# Reading an Antibody Interface One Mutation at a Time

The target is an OsmC family protein from Streptomyces, and the binder is an antibody Fv with a heavy and a light chain, each numbered sequentially.

Target sequence: MFAASLATCVAFYAGRYLQRHGLPRAGLRVRTEFTMAADRPARVVSVRLVIVPPPALSAERHAAMLTVATHCTVHNTLHEPPVIDIGLEA

Starting design, heavy then light: VH: EVQLVESGGGLVQPGGSLRLSCAASEFTVSSYNMSWVRQAPGKGLEWVSVILIDGNTYYADSVKGRFTISRDNSKNTLYLQMNSLRAEDTGVYYCARNDGGSGDYWGQGTLVTVSS VL: DIQMTQSPSSLSASVGDRVTITCQASQDIEDDLNWYQQKPGKAPKLLIFDAKYLKTGVPSRFSASGSGTDFTFTISSLQPEDIATYYCHQTAGDPHTFGQGTRLEIK

This is the structural model for those sequences.
Amino acid sequence: MFAASLATCVAFYAGRYLQRHGLPRAGLRVRTEFTMAADRPARVVSVRLVIVPPPALSAERHAAMLTVATHCTVHNTLHEPPVIDIGLEA
Amino acid sequence: EVQLVESGGGLVQPGGSLRLSCAASEFTVSSYNMSWVRQAPGKGLEWVSVILIDGNTYYADSVKGRFTISRDNSKNTLYLQMNSLRAEDTGVYYCARNDGGSGDYWGQGTLVTVSS
Amino acid sequence: DIQMTQSPSSLSASVGDRVTITCQASQDIEDDLNWYQQKPGKAPKLLIFDAKYLKTGVPSRFSASGSGTDFTFTISSLQPEDIATYYCHQTAGDPHTFGQGTRLEIK
Repeated sequence: MFAASLATCVAFYAGRYLQRHGLPRAGLRVRTEFTMAADRPARVVSVRLVIVPPPALSAERHAAMLTVATHCTVHNTLHEPPVIDIGLEA
Repeated sequence: EVQLVESGGGLVQPGGSLRLSCAASEFTVSSYNMSWVRQAPGKGLEWVSVILIDGNTYYADSVKGRFTISRDNSKNTLYLQMNSLRAEDTGVYYCARNDGGSGDYWGQGTLVTVSS
Repeated sequence: DIQMTQSPSSLSASVGDRVTITCQASQDIEDDLNWYQQKPGKAPKLLIFDAKYLKTGVPSRFSASGSGTDFTFTISSLQPEDIATYYCHQTAGDPHTFGQGTRLEIK
């Protein structure tokens, strides 16, 4: 499901921020909530990701880490989506 | 408030040894990466050594094999053991608490003079 | 080692002037750059981390930008208490290295 892919991507980039800054990742978690459309077609209309920062990350660095995590590949793809072509093999 | 107080500097002959201490208050030394940075008289800043939260240590090439960084968690104190001192080691030595690689709190510094 | 080159080495400006200091890295360091202020006889003080983020309590007249190899530090309106030497500091590669410093004086 694409919500899980987004959560994994965000967690990966948050972890990279910690690694580059010499900080342990113990305590880092990402929680995901999503809402489906009430109308047709069936689709996800919102995804809320909550990053639980590790204790080693100072409050001052929360915004910097969030910025890095928010620009992960899956997030970028959702903002500039690819052309999708689905066909049948003849 | 966070404080770092260095001590142990002084005048020493080339080839001699000194041990610098950095007493920390208002935070636990083992919960942060901790570093030593030095400054020769009238010159810029030079990174010397770091001890990471996990205990791994790193040194500038100019001091490898001669200096040892360590900490004593029961005394909440950082140390720099300096052996085989040379004239170019002369300077003010600061200890600094690291936050993501940046030194967010520094001590006042302790002067080390290596001279005959 | 990653070399950090600051420009200029020294600078005189008047109160109220806009002051710009640059720092160039010998290789790509992404955003792993800090800016410090050091007043005579004092320890350095962190002003900016991760190339652009202001440390809590630092006045808003200080700012910085850049990524990769070219970085800029700006004081928008110079104040008398800003007399100091300013250093950039990279933490992308070991050893962590500082620029040579820029001494700022008031005319």

Every structure and every binding outcome described here was computed by a model; none was measured in a laboratory.

## Heavy aspartate 99 to glutamate, with heavy glycine 100 to alanine

Would changing heavy aspartate 99 to glutamate and heavy glycine 100 to alanine help or hurt the interaction with the target? Hurt, and by a large margin, according to the prediction. Both residues sit in CDR-H3. Asp99 hydrogen-bonds to the target's Ser58 and forms a salt bridge with its Arg61, while its backbone also hydrogen-bonds to Arg61. Gly100 makes only slight contact. Glutamate keeps the negative charge but is longer, which may not suit this spot; the round cannot separate that from the alanine. The variant's placement is too uncertain to read new contacts, and the start remains the running best.

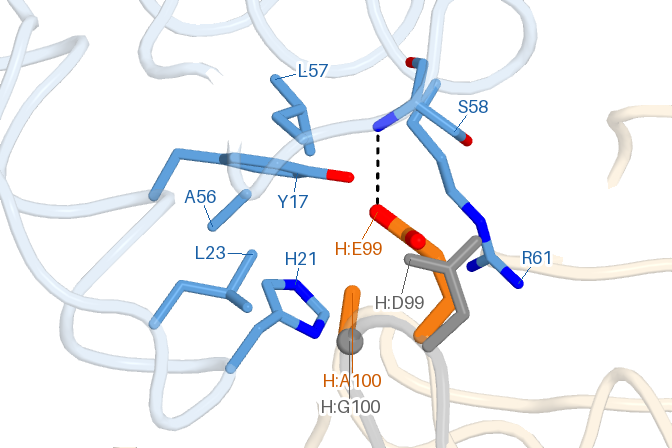
Heavy aspartate 99 to glutamate and glycine 100 to alanine, old side chains gray and new ones orange, near the target's Ser58 and Arg61 in blue. Each close-up shows one of several predicted models, with close polar atoms joined by dashes; the text follows the consensus of the predictions, so the two can differ.

## Heavy glycine 100 to lysine, with light aspartate 50 to serine

Is the variant with heavy glycine 100 to lysine and light aspartate 50 to serine going to bind the target worse? Yes, much worse, the model predicts. Light Asp50, in CDR-L2, hydrogen-bonds to the target's Tyr17 and His21, packs against His21 and pairs its charge with Arg61. Serine is polar but uncharged, so losing that charge pairing is a likely part of the problem. The lysine arrives in the same round, though, so the blame stays shared. Neither new residue is placed reliably, and the running best is unchanged.

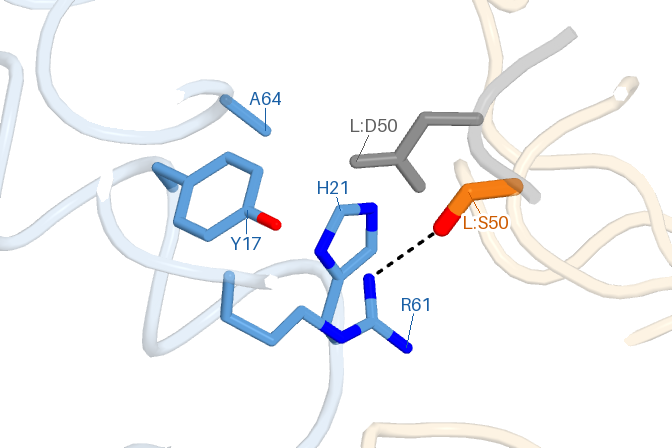
Light aspartate 50 to serine, shown with the target's Tyr17, His21, Arg61 and Ala64.

## Heavy aspartate 99 to leucine

For a short report entry, what is the expected effect of heavy aspartate 99 to leucine on binding? It is expected to diminish binding strongly. This time the mutation stands alone, so the predicted loss belongs to it. Leucine has no charge to offer the target's Arg61 and cannot hydrogen-bond to Ser58 through its side chain, which plausibly accounts for the drop. The model gives no trustworthy position for the leucine itself. Aspartate stays in the running best.

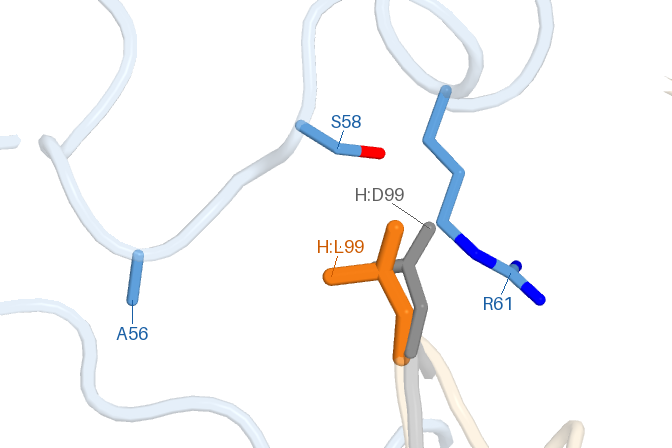
Heavy aspartate 99 to leucine, laid onto the earlier design's pose, with the target's Ala56, Ser58 and Arg61.

## Heavy aspartate 54 to glutamine

Would heavy aspartate 54 to glutamine help or hurt the interaction with the target? Neither, really: the two designs are predicted to bind about equally. Asp54 lies in CDR-H2 and has no steady contact with the target. Glutamine only grazes the target's Pro24. Elsewhere, the model no longer shows heavy Asp99 uncomfortably close to Glu60, another negative charge, yet the predicted ranking hardly moves. A residue with so little to do at the interface probably has little to lose. The mutation is not carried forward.

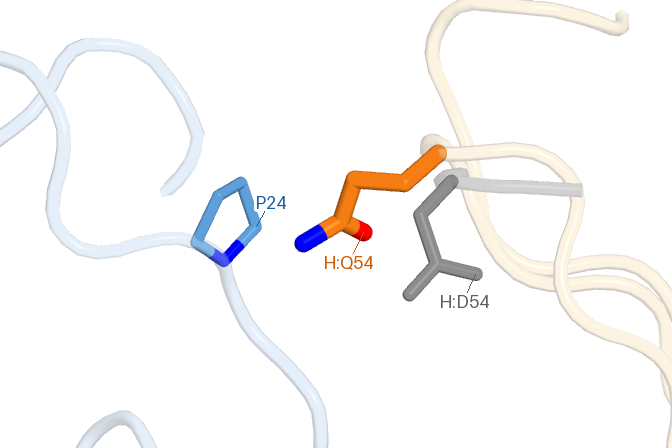
Heavy aspartate 54 to glutamine, beside the target's Pro24.

## Light aspartate 50 to glycine

Is the light aspartate 50 to glycine variant going to bind the target worse? Yes, worse, by prediction, though the drop is less severe than when serine 50 came together with heavy lysine 100. Here nothing else changes. Glycine has no side chain, so it cannot replace the aspartate's hydrogen bonds to the target's Tyr17 and His21 or its salt bridge with Arg61; that is the likely cause. The modelled pose is again too unsure to show what glycine does instead. Asp50 stays.

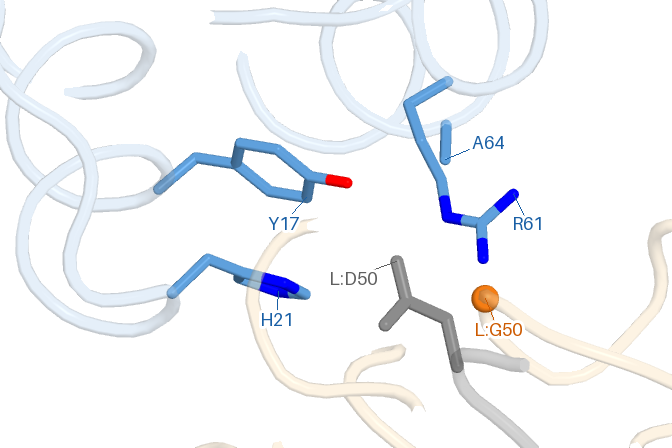
Light aspartate 50 to glycine, with the target's Tyr17, His21, Arg61 and Ala64.

## Heavy aspartate 99 to isoleucine, with light tyrosine 53 to lysine

For my report I need a short answer, if you would be so kind: what is the expected effect of heavy aspartate 99 to isoleucine plus light tyrosine 53 to lysine? Together they are expected to diminish binding greatly. Isoleucine, like leucine, removes the charge facing the target's Arg61, a probable contributor. Light Tyr53, in CDR-L2, packs against the target's Ala63 and Ala64, and lysine's part in the loss cannot be isolated. No reliable contacts emerge for either newcomer, and the running best holds.

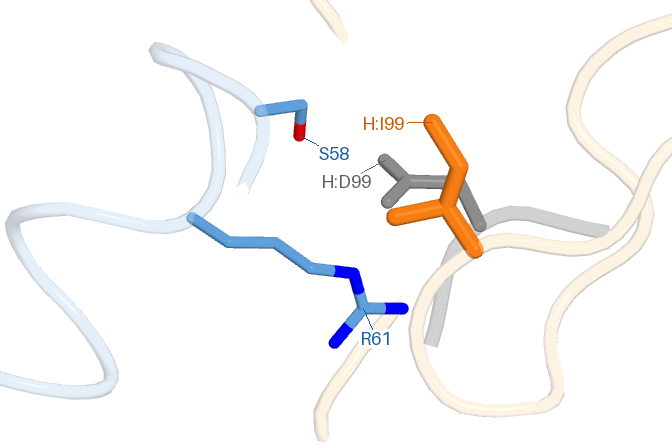
Heavy aspartate 99 to isoleucine, laid onto the earlier design's pose, with the target's Ser58 and Arg61.

## Light aspartate 32 to leucine, with light lysine 55 to tyrosine

Would light aspartate 32 to leucine and light lysine 55 to tyrosine help or hurt the interaction with the target? Help, and by a large predicted margin. Asp32, in CDR-L1, had a salt bridge with the target's Arg20; Leu32 packs on Arg20 and His21 instead. Lys55, in CDR-L2, packed on Glu60 and paired with its charge; Tyr55 keeps only the packing.

Two salt bridges disappear, so counting charges does not explain the gain. Nonpolar and aromatic surface may suit these spots better, but the round does not show which mutation matters more. Elsewhere, the backbone of heavy Gly100 gains a hydrogen bond to Arg61, the crowding of heavy Asp99 and Glu60 eases, and light Glu30 loses its packing on Arg20. Both mutations enter the running best.

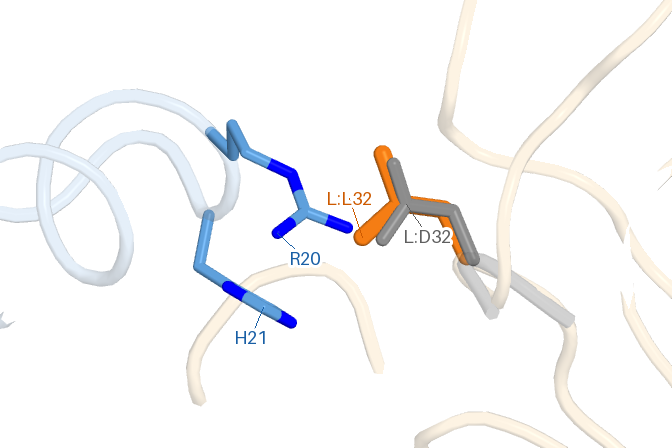
Light aspartate 32 to leucine, with the target's Arg20 and His21.

## Heavy aspartate 54 to glutamine, on the updated design

With leucine 32 and tyrosine 55 in place, is the heavy aspartate 54 to glutamine variant going to bind the target worse? No, about equally, the model says once more. Glutamine now packs on the target's Pro24, where aspartate had no steady contact. That extra touch brings no predicted benefit, perhaps because a polar side chain gains little from resting on a nonpolar proline. Asp54 remains in the running best.

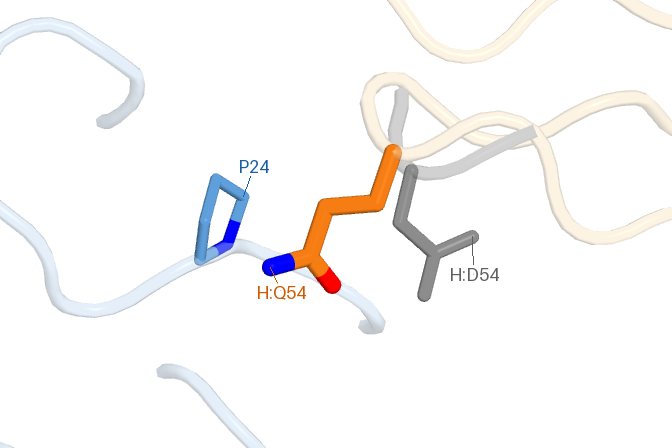
Heavy aspartate 54 to glutamine in the updated design, beside the target's Pro24.

## Light glutamate 30 to aspartate, with light phenylalanine 49 to glutamate

In brief, what is the expected effect of light glutamate 30 to aspartate and light phenylalanine 49 to glutamate on binding? They are expected to diminish it severely. Glu30, in CDR-L1, forms salt bridges with the target's Arg16 and Arg20. Aspartate has the same charge on a shorter side chain. Phe49, a framework residue, packs on Glu60 and Arg61; glutamate there swaps an aromatic ring for a negative charge near the target's own Glu60, a plausible source of repulsion. The pair was not split, and its pose is unclear. Neither mutation is kept.

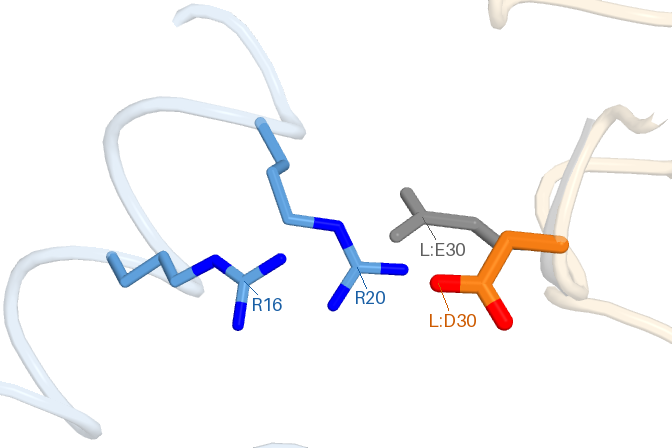
Light glutamate 30 to aspartate, laid onto the earlier design's pose, with the target's Arg16 and Arg20.

## Heavy glycine 100 to glutamine, with light threonine 56 to asparagine

Would heavy glycine 100 to glutamine and light threonine 56 to asparagine help or hurt the interaction with the target? Hurt, with a large predicted loss. Gly100 now hydrogen-bonds to the target's Arg61 through its backbone. Thr56, in CDR-L2, hydrogen-bonds to Glu60 through both side chain and backbone. Glutamine is much bulkier than glycine and may disturb the loop, but asparagine could share the blame. With no dependable view of the new contacts, the question stays open. The running best stands.

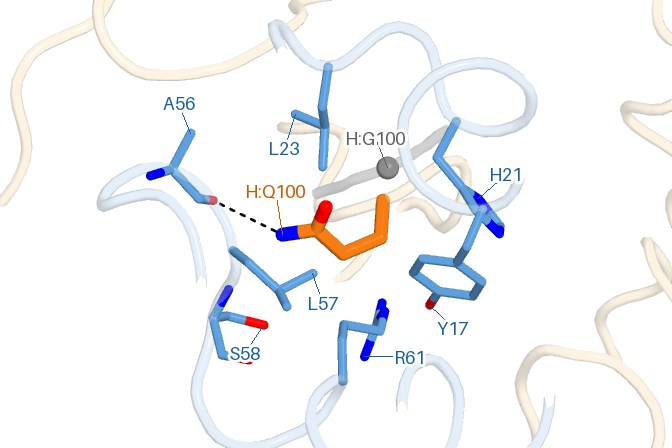
Heavy glycine 100 to glutamine, with the target's His21, Ser58, Arg61 and neighboring residues.

## Heavy aspartate 99 to serine, with light tyrosine 53 to lysine

Is the variant with heavy aspartate 99 to serine and light tyrosine 53 to lysine going to bind the target worse? Yes, far worse, by prediction. Serine is small and polar but lacks the charge that aspartate directs at the target's Arg61, which likely matters. Light Tyr53 packs on Ala63 and Ala64 and, in this running best, also hydrogen-bonds to Thr67. Lysine may forfeit some of that, but its own effect is hidden, and the model cannot place either replacement firmly. Both original residues stay.

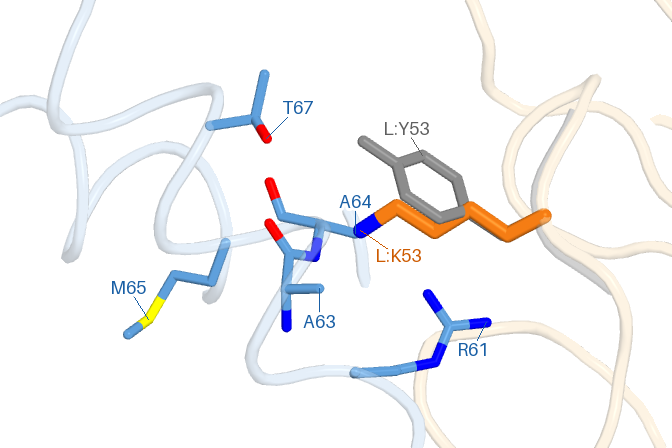
Light tyrosine 53 to lysine, laid onto the earlier design's pose, with the target's Ala63, Ala64 and Thr67 among the residues drawn.

## Light leucine 32 to aspartate, with light tyrosine 53 to histidine

What, is the expected effect of light leucine 32 to aspartate and light tyrosine 53 to histidine on binding? A large reduction is expected. The first mutation restores the starting residue and gives up leucine's packing on the target's Arg20 and His21. The second replaces tyrosine with a smaller aromatic ring beside Ala63 and Ala64. Losing nonpolar surface at position 32 may contribute, but the two effects are tangled and the predicted pose is not dependable. Leu32 and Tyr53 remain.

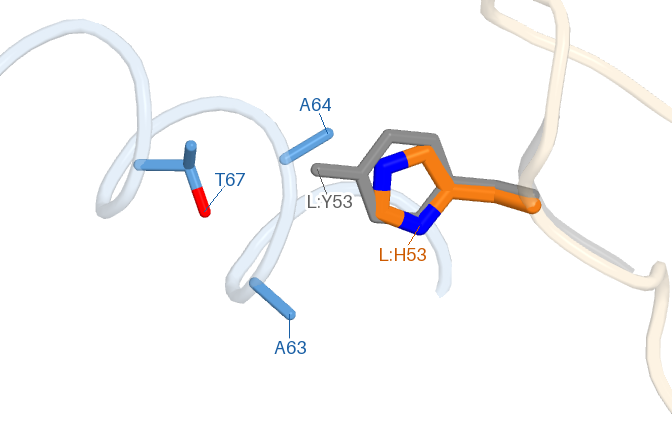
Light tyrosine 53 to histidine, with the target's Ala63, Ala64 and Thr67.

## Heavy glycine 101 to leucine

Would heavy glycine 101 to leucine help or hurt the interaction with the target? Help, the model predicts, by a clear margin. Gly101, in CDR-H3, makes only faint contact with the target's His21 and Arg61. Leucine packs on His21, and that added nonpolar surface probably outweighs the hydrogen bond from the backbone of neighboring Gly100 to Arg61, which vanishes. As the only change, leucine 101 earns the predicted gain itself and joins the running best.

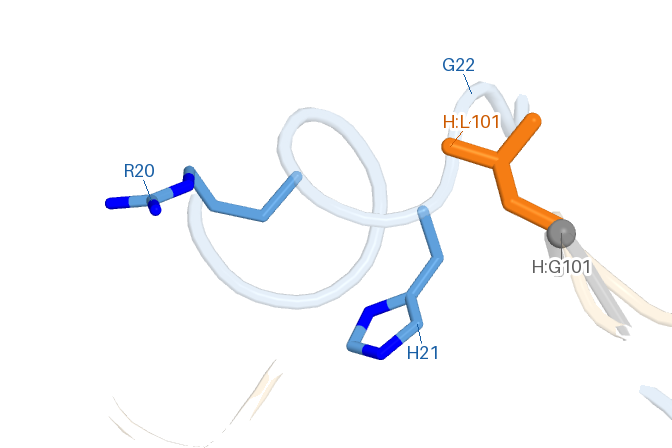
Heavy glycine 101 to leucine, with the target's Arg20, His21 and Gly22.

## Heavy serine 102 to glycine

Is the heavy serine 102 to glycine variant going to bind the target worse? Yes, much worse, according to the model. Ser102, in CDR-H3, hydrogen-bonds to the target's Arg61. Glycine, with no side chain, has no steady contact, and the missing hydrogen bond is the likeliest reason. Light Thr56 picks up packing on Glu60, but that does not rescue the prediction. Serine stays.

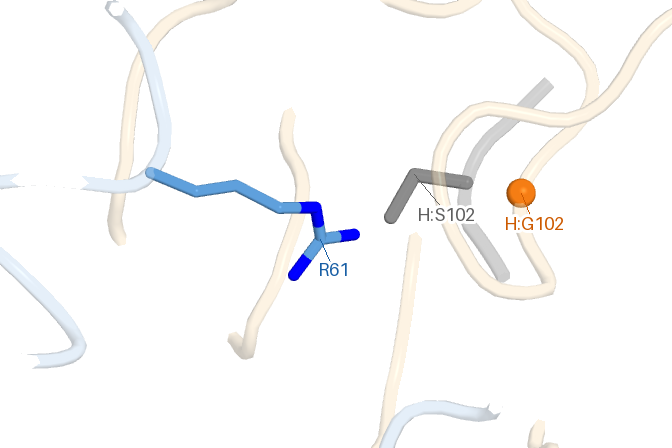
Heavy serine 102 to glycine, with the target's Arg61.

## Heavy leucine 101 to asparagine, with light threonine 56 to isoleucine

To put it briefly, what is the expected effect of heavy leucine 101 to asparagine and light threonine 56 to isoleucine on binding? They are expected to diminish it, plainly though not drastically. Asparagine still packs on the target's His21 and adds a hydrogen bond to the backbone of Arg20. Isoleucine packs on Glu60, which threonine only grazes in this running best. On paper the contacts improve, so they do not explain the predicted loss, nor does the round say which mutation causes it. Neither is adopted.

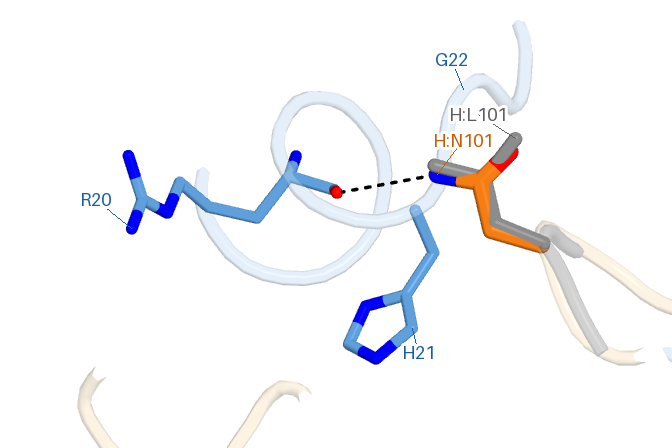
Heavy leucine 101 to asparagine, with the target's Arg20, His21 and Gly22.

## The design that comes out ahead

The overall best by prediction carries light leucine 32, light tyrosine 55 and heavy leucine 101. It is ranked far above the start, with moderate confidence in its modelled interface.

Final design, heavy then light: VH: EVQLVESGGGLVQPGGSLRLSCAASEFTVSSYNMSWVRQAPGKGLEWVSVILIDGNTYYADSVKGRFTISRDNSKNTLYLQMNSLRAEDTGVYYCARNDGLSGDYWGQGTLVTVSS VL: DIQMTQSPSSLSASVGDRVTITCQASQDIEDLLNWYQQKPGKAPKLLIFDAKYLYTGVPSRFSASGSGTDFTFTISSLQPEDIATYYCHQTAGDPHTFGQGTRLEIK

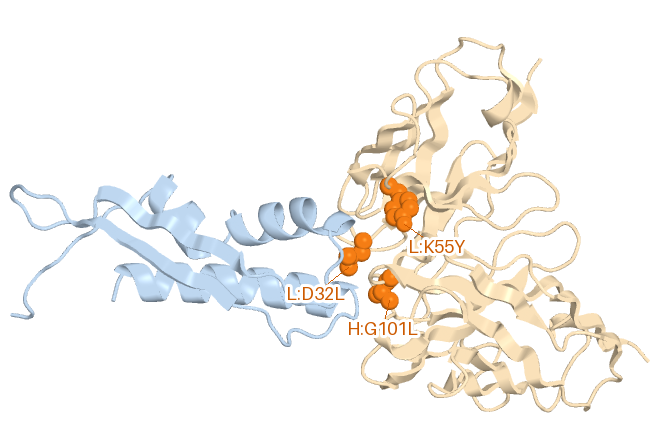
The whole final complex, target pale blue and binder pale orange, with the side chains that differ from the start as orange spheres.

## What this target wants from a binder

The predictions favor acidic side chains facing the target's arginines. Heavy Asp99 is the clearest case: leucine alone costs a great deal, and glutamate, isoleucine and serine all fail in company with other mutations. Light Asp50 also looks important, since glycine alone weakens predicted binding. Light Glu30 pairs with Arg16 and Arg20, but its one replacement was tested alongside another. Heavy Ser102 should keep its small, hydrogen-bonding side chain near Arg61.

Around His21, nonpolar surface is favored. Heavy Leu101 shows this on its own, while light Leu32 fits the pattern without isolated proof. Aromatic residues are the better-supported choice at light 49 and 53, against Glu60 with Arg61 and against Ala63 with Ala64, though every replacement there had a partner. Tyrosine at light 55 comes with the same caveat.

Avoid removing the acids at heavy 99 and light 50, or the serine at heavy 102. Be wary of enlarging heavy Gly100 or replacing light Thr56: every such attempt is predicted to lose, but never alone. Heavy position 54 appears tolerant, so it offers little leverage. And a longer list of contacts does not guarantee a better prediction, as the last round shows.